The starting design is a nanobody modelled against a collagen-like protein from Microbacterium.

Target: MEELRDQNGHVVGWIEDDRLRSLDGNVVGWLVLDDLVYSLRGQHVGWYEDGQFWDLNGRVVVFTQGATGGPAKPGLSGVPGTPGLSGVPGRPGLSGVHGKPGYSGSWSSQDWESYLSARS

Starting nanobody: QVQLQESGGGLVQAGGSLRLSCAASGSTSSIDKWGWYRQAPGKEREFVAAISWRGSTFYADSVKGRFTISRDNAKNTVYLQMNSLKPEDTAVYYCAVKLRGSRSSLYWGQGTQVTVSS

In silico complex, binder last:
Amino acid sequence: MEELRDQNGHVVGWIEDDRLRSLDGNVVGWLVLDDLVYSLRGQHVGWYEDGQFWDLNGRVVVFTQGATGGPAKPGLSGVPGTPGLSGVPGRPGLSGVHGKPGYSGSWSSQDWESYLSARS
Amino acid sequence: QVQLQESGGGLVQAGGSLRLSCAASGSTSSIDKWGWYRQAPGKEREFVAAISWRGSTFYADSVKGRFTISRDNAKNTVYLQMNSLKPEDTAVYYCAVKLRGSRSSLYWGQGTQVTVSS
């Protein structure tokens, strides 16, 4: 699994293959082909590009250690122990994809949880 | 690098079925995810279906329950079984792959035409 960090450098979630997980190991979203990011209910919420997750306004929510571009990255906190992983829920049908915005050098106002909590 | 060749497109009556194939060649051991997109005239290319190396499948709402993506690892081939076809499914269908650990763009096939007549 790969750790995901917020604008303060703290680990707040994980990438496990095509599954996006909360810090506690629950599946909270999907990373689908063409690096599309979907909420658990199948709503398109953004993109995973350049090692980071972009919201619908082109701002960064979280990043991986390999991120390039976007806002200046903070110092990194320690990596927590790997959580117990919940079972994988059934896959939803996926909504249409939003038009991609221009990417900015700004942090999103959304945190990882709110980013993936898109209402159907 | 990876090269993709689609086949199986054609003309079919509404309610009919087609099976698309996409054979991959080149550096195929690195493929992590396979998918199908489609593009109708005057519209943007849209996601149809995807399958991961682990066998996880995803479908667009418009095709879920009618289309099935599958994969034959021995043949480096992905399939799209399209049942209960509607005129709205008329499009050029593109195969695409994502390589494991890669941050590069998808590799695309040249596309195969599917036409569903009423």
């Amino acid at each position: 699994m790969e750790e995901l960090r917020d604008q303060n450098g703290h680990v707040v979630g994980w990438i496990e293959d095509d599954r996006l997980r909360s810090l506690d190991g629950n599946v909270v979203g999907w990373l689908v082909l063409d690096d599309l990011v979907y909420s658990l209910r199948g709503q398109h919420v953004g993109w995973y590009e350049d090692g980071q997750f972009w919201d619908l306004n082109g701002r960064v929510v979280v990043f991986t250690q390999g991120a390039t571009g976007g806002p200046a990255k903070p110092g990194l906190s320690g990596v927590p122990g790997t959580p117990g992983l919940s079972g994988v829920p059934g896959r939803p049908g996926l909504s249409g994809v939003h038009g991609k915005p221009g990417y900015s050098g700004s942090w999103s106002s959304q945190d990882w949880e709110s980013y993936l909590s898109a209402r159907s | 690098q990876v090269q993709l060749q689609e086949s199986g497109g054609g003309l079919v009556q509404a309610g009919g079925s087609l099976r698309l194939s996409c054979a991959a060649s080149g550096s195929t051991s690195s493929i992590d995810k396979w998918g199908w997109y489609r593009q109708a005239p005057g519209k943007e290319r849209e996601f149809v279906a995807a399958i991961s190396w682990r066998g996880s499948t995803f479908y667009a709402d418009s095709v879920k329950g009618r289309f099935t993506i599958s994969r034959d690892n021995a043949k480096n081939t992905v399939y799209l079984q399209m049942n209960s076809l509607k005129p709205e499914d008329t499009a050029v269908y593109y195969c695409a792959v994502k390589l494991r650990g890669s941050r590069s763009s998808l590799y695309w096939g040249q596309g195969t035409q599917v036409t569903v007549s009423s």

Numbering is sequential along each chain, not by an antibody scheme. The binder gathers Lys33, Tyr37, Ala50 and Leu106 around the target's Leu33. Its Phe58, in CDR2, lies against the target's Asp18, Trp30, Val32, Arg91 and Leu94, while Tyr59 and Asp61 form backbone hydrogen bonds with that same Leu94.

All structures and effects on binding here are computed, not measured. Each step makes swaps in the parent, the best binder so far.

## Step 1: CDR1 and CDR2

Problem: Do D32P, R54K and Y59P leave binding intact?

Solution: No, they are predicted to impair it severely, and no reliable pose emerges. Proline has no backbone NH and restricts the chain, so it may disturb the bond from binder position 59 to target Leu94. Any of the three swaps could be responsible, though.

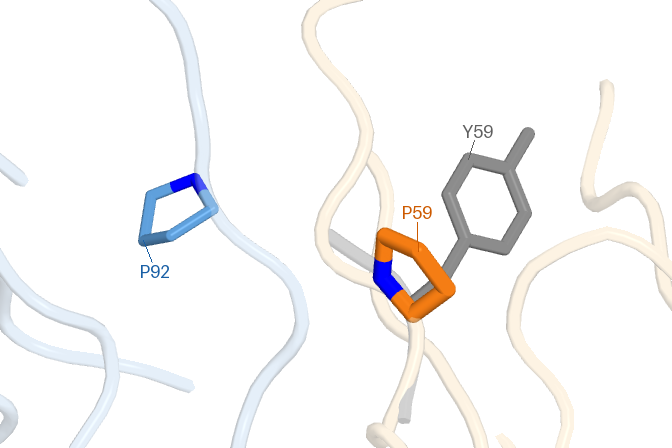
Y59P beside target Pro92, with the old side chain gray, the new one orange and the target blue. Only one of the repeated predictions is pictured each time, with dashes for its possible hydrogen bonds; some don't hold up in repeat predictions, and the text doesn't count them.

## Step 2: Positions 50 and 106

Problem: Imagine the parent with A50P and L106F. How would its affinity compare?

Solution: Predicted affinity is lower, and the placement is uncertain. Both original residues touch target Leu33. Proline may distort the binder's strand, or phenylalanine may crowd the site.

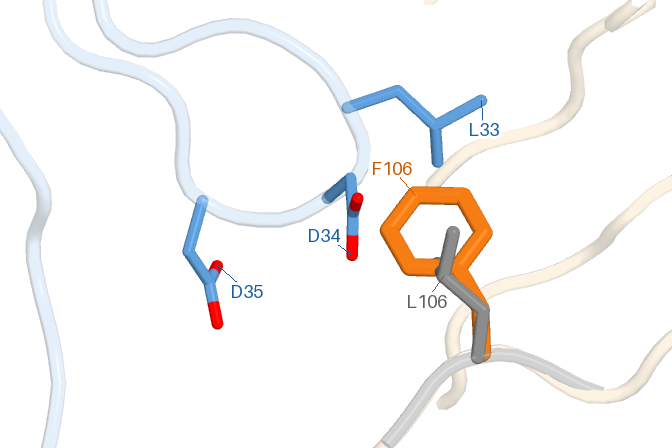
L106F laid onto the earlier pose, with target Leu33, Asp34 and Asp35.

## Step 3: Two serines

Problem: What's the likely effect of S56D and S102R?

Solution: A large predicted gain, making this the new parent. Binder Ser56 hydrogen-bonds to target Asp18 and Arg91. Aspartate instead forms salt bridges with target Arg19 and Arg91, which plausibly outweigh its like charge near Asp18. Position 102 makes no steady contact before or after, so Asp56 is the likelier cause, though it isn't tested alone.

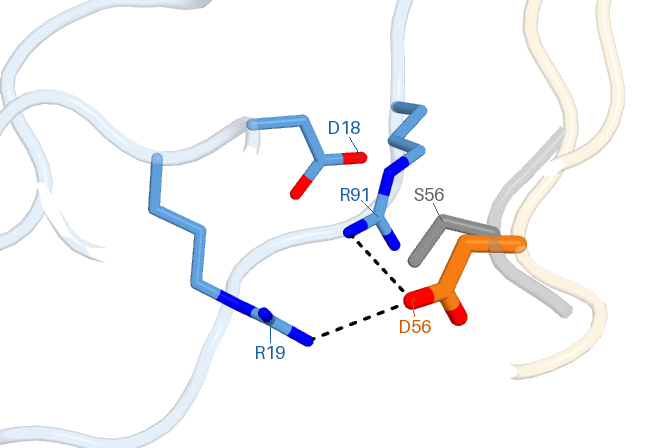
S56D with target Asp18, Arg19 and Arg91.

## Step 4: Positions 33, 50 and 59

Problem: Does binding survive K33G, A50I and Y59F?

Solution: No, the prediction is far worse, with no trustworthy pose. In this parent, binder Lys33 touches target Leu33 and forms salt bridges with Asp17 and Asp34, none of which a glycine side chain can supply. Isoleucine may also be too bulky where Ala50 meets the target.

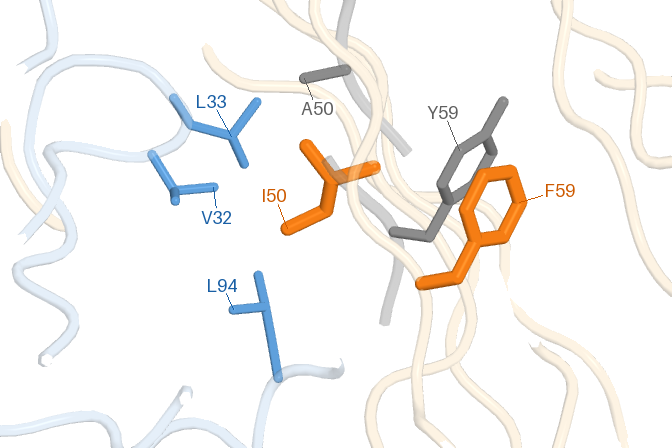
A50I and Y59F with target Val32, Leu33 and Leu94.

## Step 5: A ring and an acid

Problem: How would a version with K33Y and Y59D compare?

Solution: Predicted affinity is comparable, and the parent stays. The pose is different, however. Binder Tyr33 trades lysine's salt bridges for contact with target Val32, Leu33, Arg91 and Leu94, and position 59 moves its backbone bond from target Leu94 to Val97. The new packing may offset the lost charge pairs.

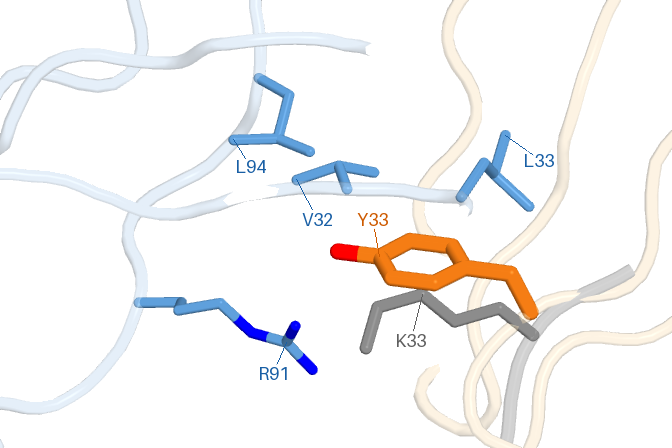
K33Y with target Val32, Leu33, Arg91 and Leu94, the old binder laid onto the new pose.

## Step 6: Across CDR2 and CDR3

Problem: What should we expect from R54K, Y59L and K98A?

Solution: A predicted gain, and all three swaps carry forward. Binder Lys98 touches target Asp34, whereas Ala98 also reaches Leu33. Binder Tyr37 now meets target Leu36, and binder Leu106 meets target Asp35, suggesting that the shorter side chain lets the surfaces settle together.

Leu59 keeps its backbone bond. Position 54 loses a salt bridge to target Asp17, and binder Lys64 loses its hydrogen bond to the backbone of target Arg91, but the combination appears to afford both.

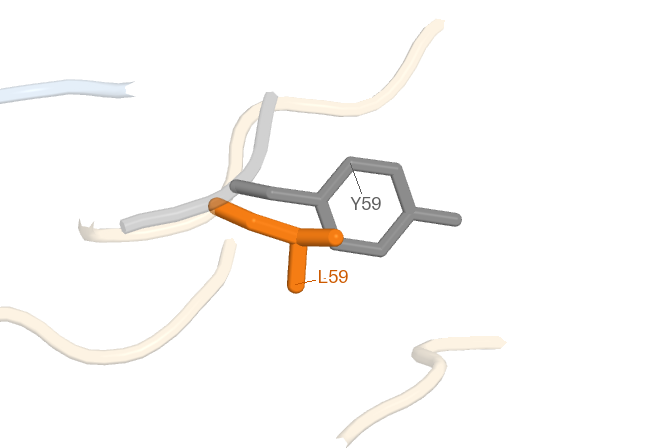
Y59L, with no target residue close enough to draw.

## Step 7: Two reversions

Problem: Do L59Y and A98K preserve binding?

Solution: No, it is predicted to weaken. Binder Lys64 regains its bond to target Arg91, but position 98 loses target Leu33, and the new contacts with target Leu36 and Asp35 disappear. Position 59 keeps its backbone bond either way, which points toward lysine's bulk at 98.

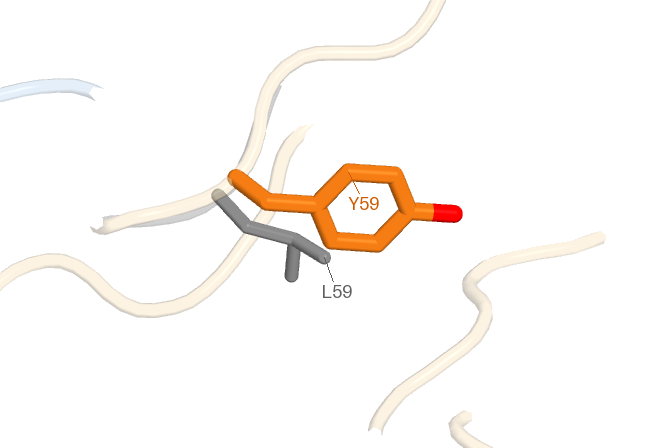
L59Y, with no target residue in drawing range.

## Step 8: Three swaps in CDR2

Problem: Picture the parent with W53R, K54S and L59Y. How does its affinity compare?

Solution: It is predicted to be roughly unchanged, so the parent stands. Binder Trp53 only grazes target Asp17, and arginine finds no steady partner. Ser54 removes a positive charge near target Arg19, with no evident net benefit. Tyr59 seems tolerable here, with Ala98 in place.

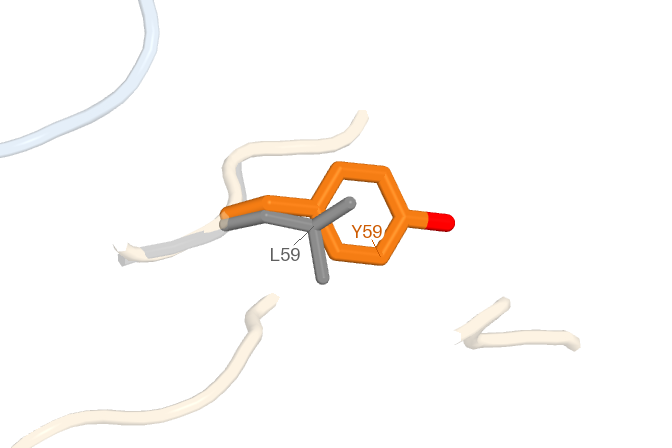
L59Y, shown without target residues because none is near enough.

## Step 9: Positions 53, 59 and 98

Problem: What's the likely effect of W53R, L59Y and A98K?

Solution: A predicted loss. The first two swaps also appear in step 8's neutral result, so suspicion falls on binder Lys98. Again it loses target Leu33, and the binder's contacts with target Leu36 and Asp35 go too.

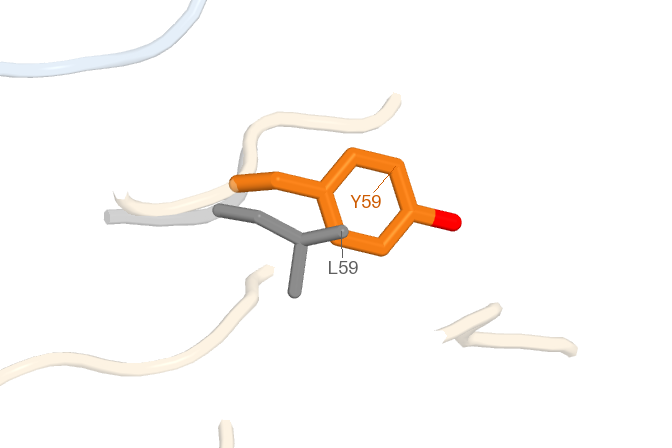
L59Y, with no target residue nearby to show.

## Step 10: Positions 54 and 98

Problem: Is binding intact after K54S and A98K?

Solution: No, the model expects it to suffer. Binder Ser54 merely brushes target Asp17 and Arg19, while the same packing around target Leu33, Asp35 and Leu36 is lost, this time with Leu59 retained. Lysine might seem a natural partner for target Asp34, but it forms no salt bridge from position 98.

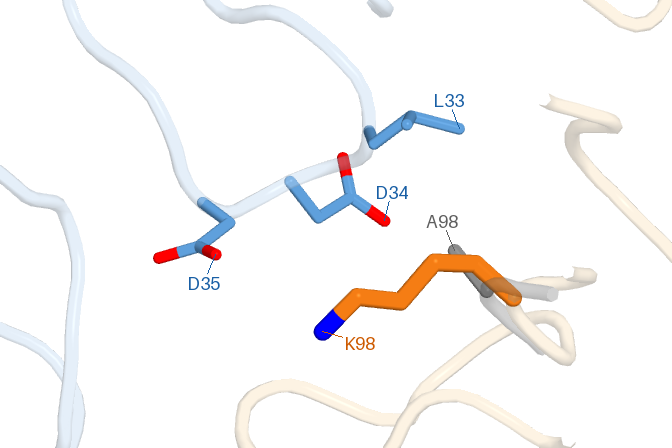
A98K with target Leu33, Asp34 and Asp35.

## Step 11: Three larger side chains

Problem: How would affinity compare with K33R, L59F and A98M?

Solution: It is predicted to be much lower, and the model cannot settle on a pose. Binder Lys33 and Ala98 both sit against target Leu33 and Asp34, so enlarging them together may overfill that space. A contribution from Phe59 can't be excluded.

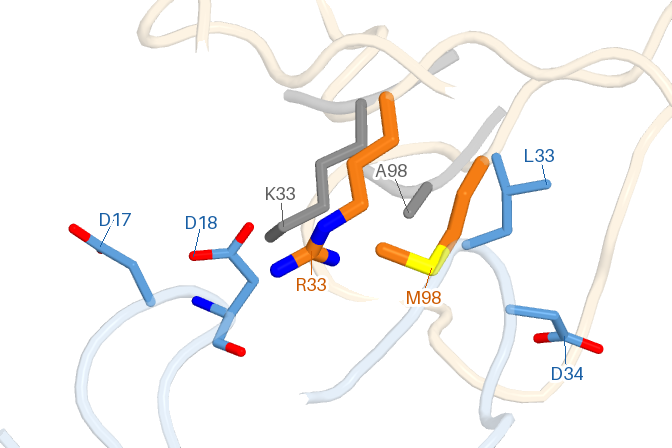
K33R and A98M with target Asp17, Asp18, Leu33 and Asp34.

## Step 12: Positions 54 and 59

Problem: What do K54S and L59Y do together?

Solution: Likely no real change in predicted binding, and the parent is kept. Binder Ser54 skims target Asp17, and Tyr59 holds the backbone bond to target Leu94. Each swap accompanies a loss when paired with A98K, which strengthens the inference that position 98 is what matters.

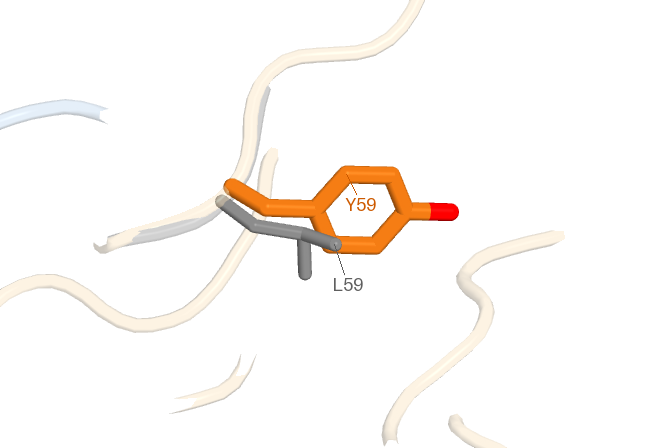
L59Y, with the target too distant to be drawn.

## Step 13: Neighbors in CDR2

Problem: Do F58Y and L59I leave binding intact?

Solution: No, predicted binding falls sharply and the pose shifts. Binder position 58 leaves the patch around target Trp30 and Val32 for Asp34. Ile59 loses the backbone bond, and binder Lys33 loses its salt bridge. Tyrosine's hydroxyl may fit the patch poorly, or branched isoleucine may upset the backbone pairing.

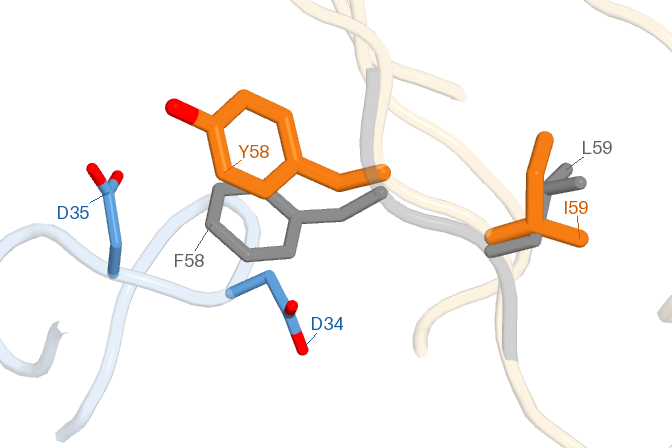
F58Y and L59I with target Asp34 and Asp35, the old binder laid onto the new pose.

## Step 14: Two aromatics

Problem: Imagine the parent with D56Y and F58W. How would it fare?

Solution: Predicted affinity is about the same, so the parent remains. Binder Trp58 keeps phenylalanine's contacts, adds target Pro92 and hydrogen-bonds to target Asp18. Tyr56 still lies against target Arg91 but gives up the salt bridge. A gain and a loss may be cancelling.

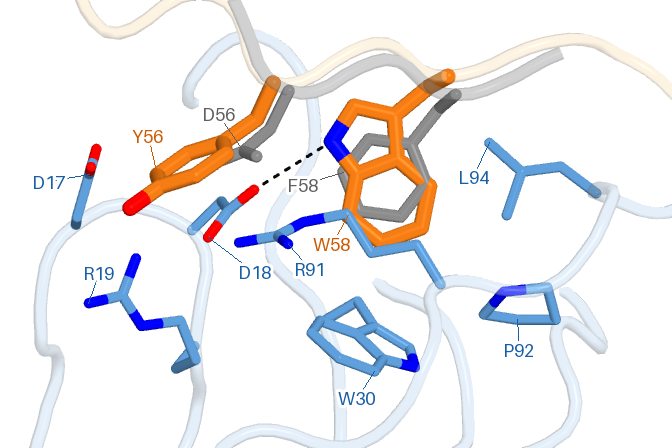
D56Y and F58W with target residues including Asp18, Trp30, Arg91, Pro92 and Leu94.

## Step 15: Positions 58 and 103

Problem: What's the likely effect of F58K and R103V?

Solution: A large predicted loss, in a different pose. Binder Lys58 abandons the ring's patch for a salt bridge with target Asp34. Position 103, formerly just grazing Asp34, makes a backbone bond to target Gly96. These contacts probably cannot replace the aromatic packing.

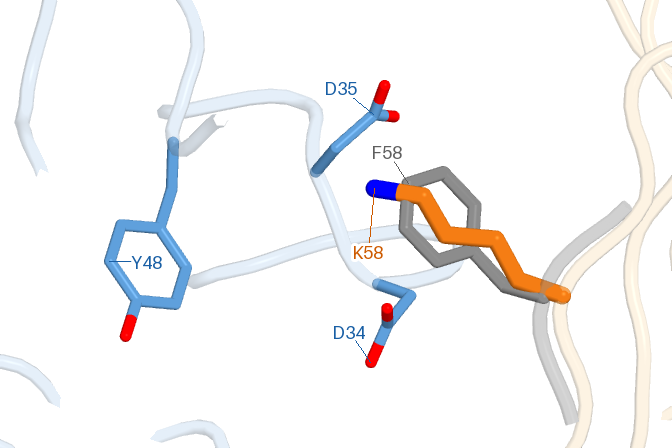
F58K with target Asp34, Asp35 and Tyr48, the old binder laid onto the new pose.

## Step 16: CDR1 and CDR3

Problem: Does binding withstand G35K, R102Y and L106I?

Solution: No, it is predicted to drop steeply, with no dependable placement. Binder Gly35 sits at the edge of target Leu33, where a long, charged lysine may not fit. Isoleucine could also disturb binder Leu106's fit against target Leu33 and Asp35. Arg102 has only a glancing contact to lose.

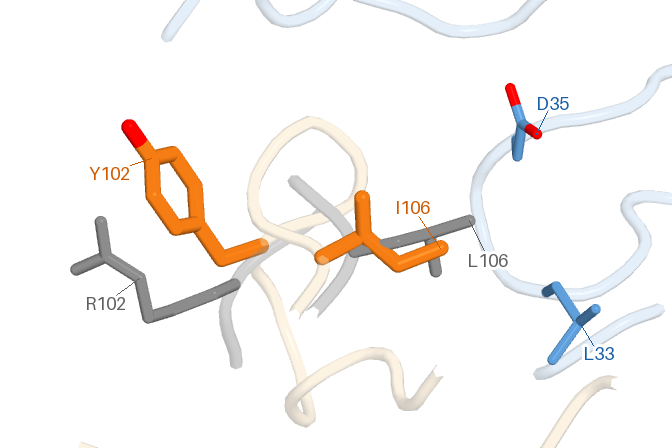
R102Y and L106I laid onto the earlier pose, with target Leu33 and Asp35.

## Step 17: Positions 56 and 103

Problem: How would a version with D56Y and R103F compare?

Solution: Predicted affinity is far lower, and no convincing pose is found. Tyr56 cannot make the salt bridge to target Arg91, and here there is no Trp58 that might compensate. Binder Arg103 may also matter more than its faint contact suggests. The contacts don't settle which.

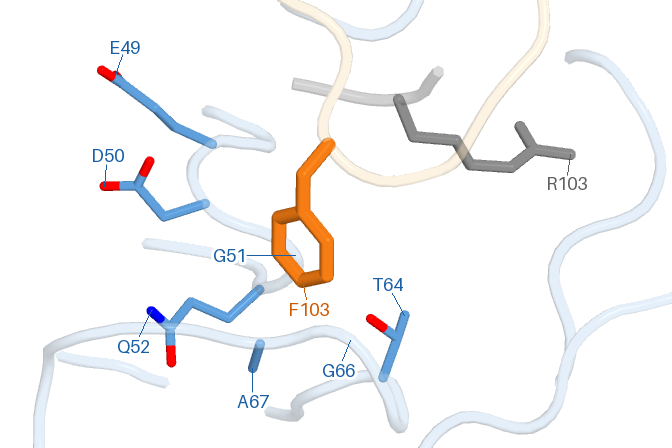
R103F laid onto the earlier pose, with target residues including Glu49, Asp50 and Gln52.

## What this target wants

The best design comes from step 6 and carries R54K, S56D, Y59L, K98A and S102R. It is predicted to bind far better than the start, with moderate confidence in the modelled interface.

Final nanobody: QVQLQESGGGLVQAGGSLRLSCAASGSTSSIDKWGWYRQAPGKEREFVAAISWKGDTFLADSVKGRFTISRDNAKNTVYLQMNSLKPEDTAVYYCAVALRGRRSSLYWGQGTQVTVSS

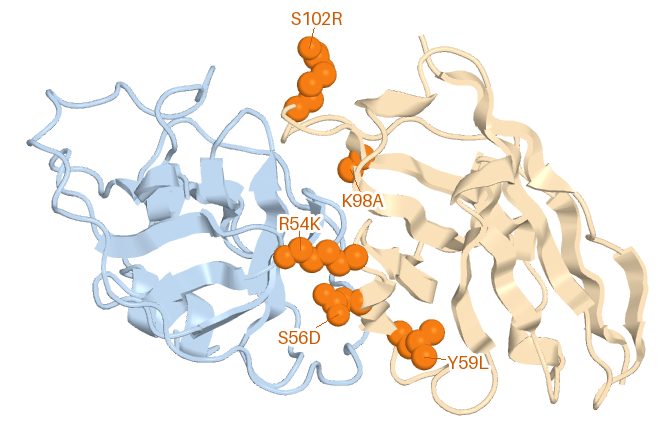
The final complex, target pale blue and binder pale orange, with side chains that differ from the start as orange spheres.

The predictions favor a close fit around target Leu33, with small Ala98 and Ala50 among the binder's Tyr37, Phe47 and Leu106. They also favor a hydrophobic ring at binder position 58, phenylalanine or perhaps tryptophan, against target Trp30, Val32 and Leu94. Charge appears useful where it has a partner: binder Asp56 with target Arg91, and binder Lys33 with target Asp34.

Binder positions 59 and 61 hold target Leu94 through the backbone, and either leucine or tyrosine serves at 59. Positions 53 and 54 look forgiving.

The clearest thing to avoid is lysine at 98. The predictions also disfavor prolines at the interface, extra bulk around target Leu33, tyrosine or lysine at 58 and replacing Arg103, though each of those changes is seen only alongside other swaps.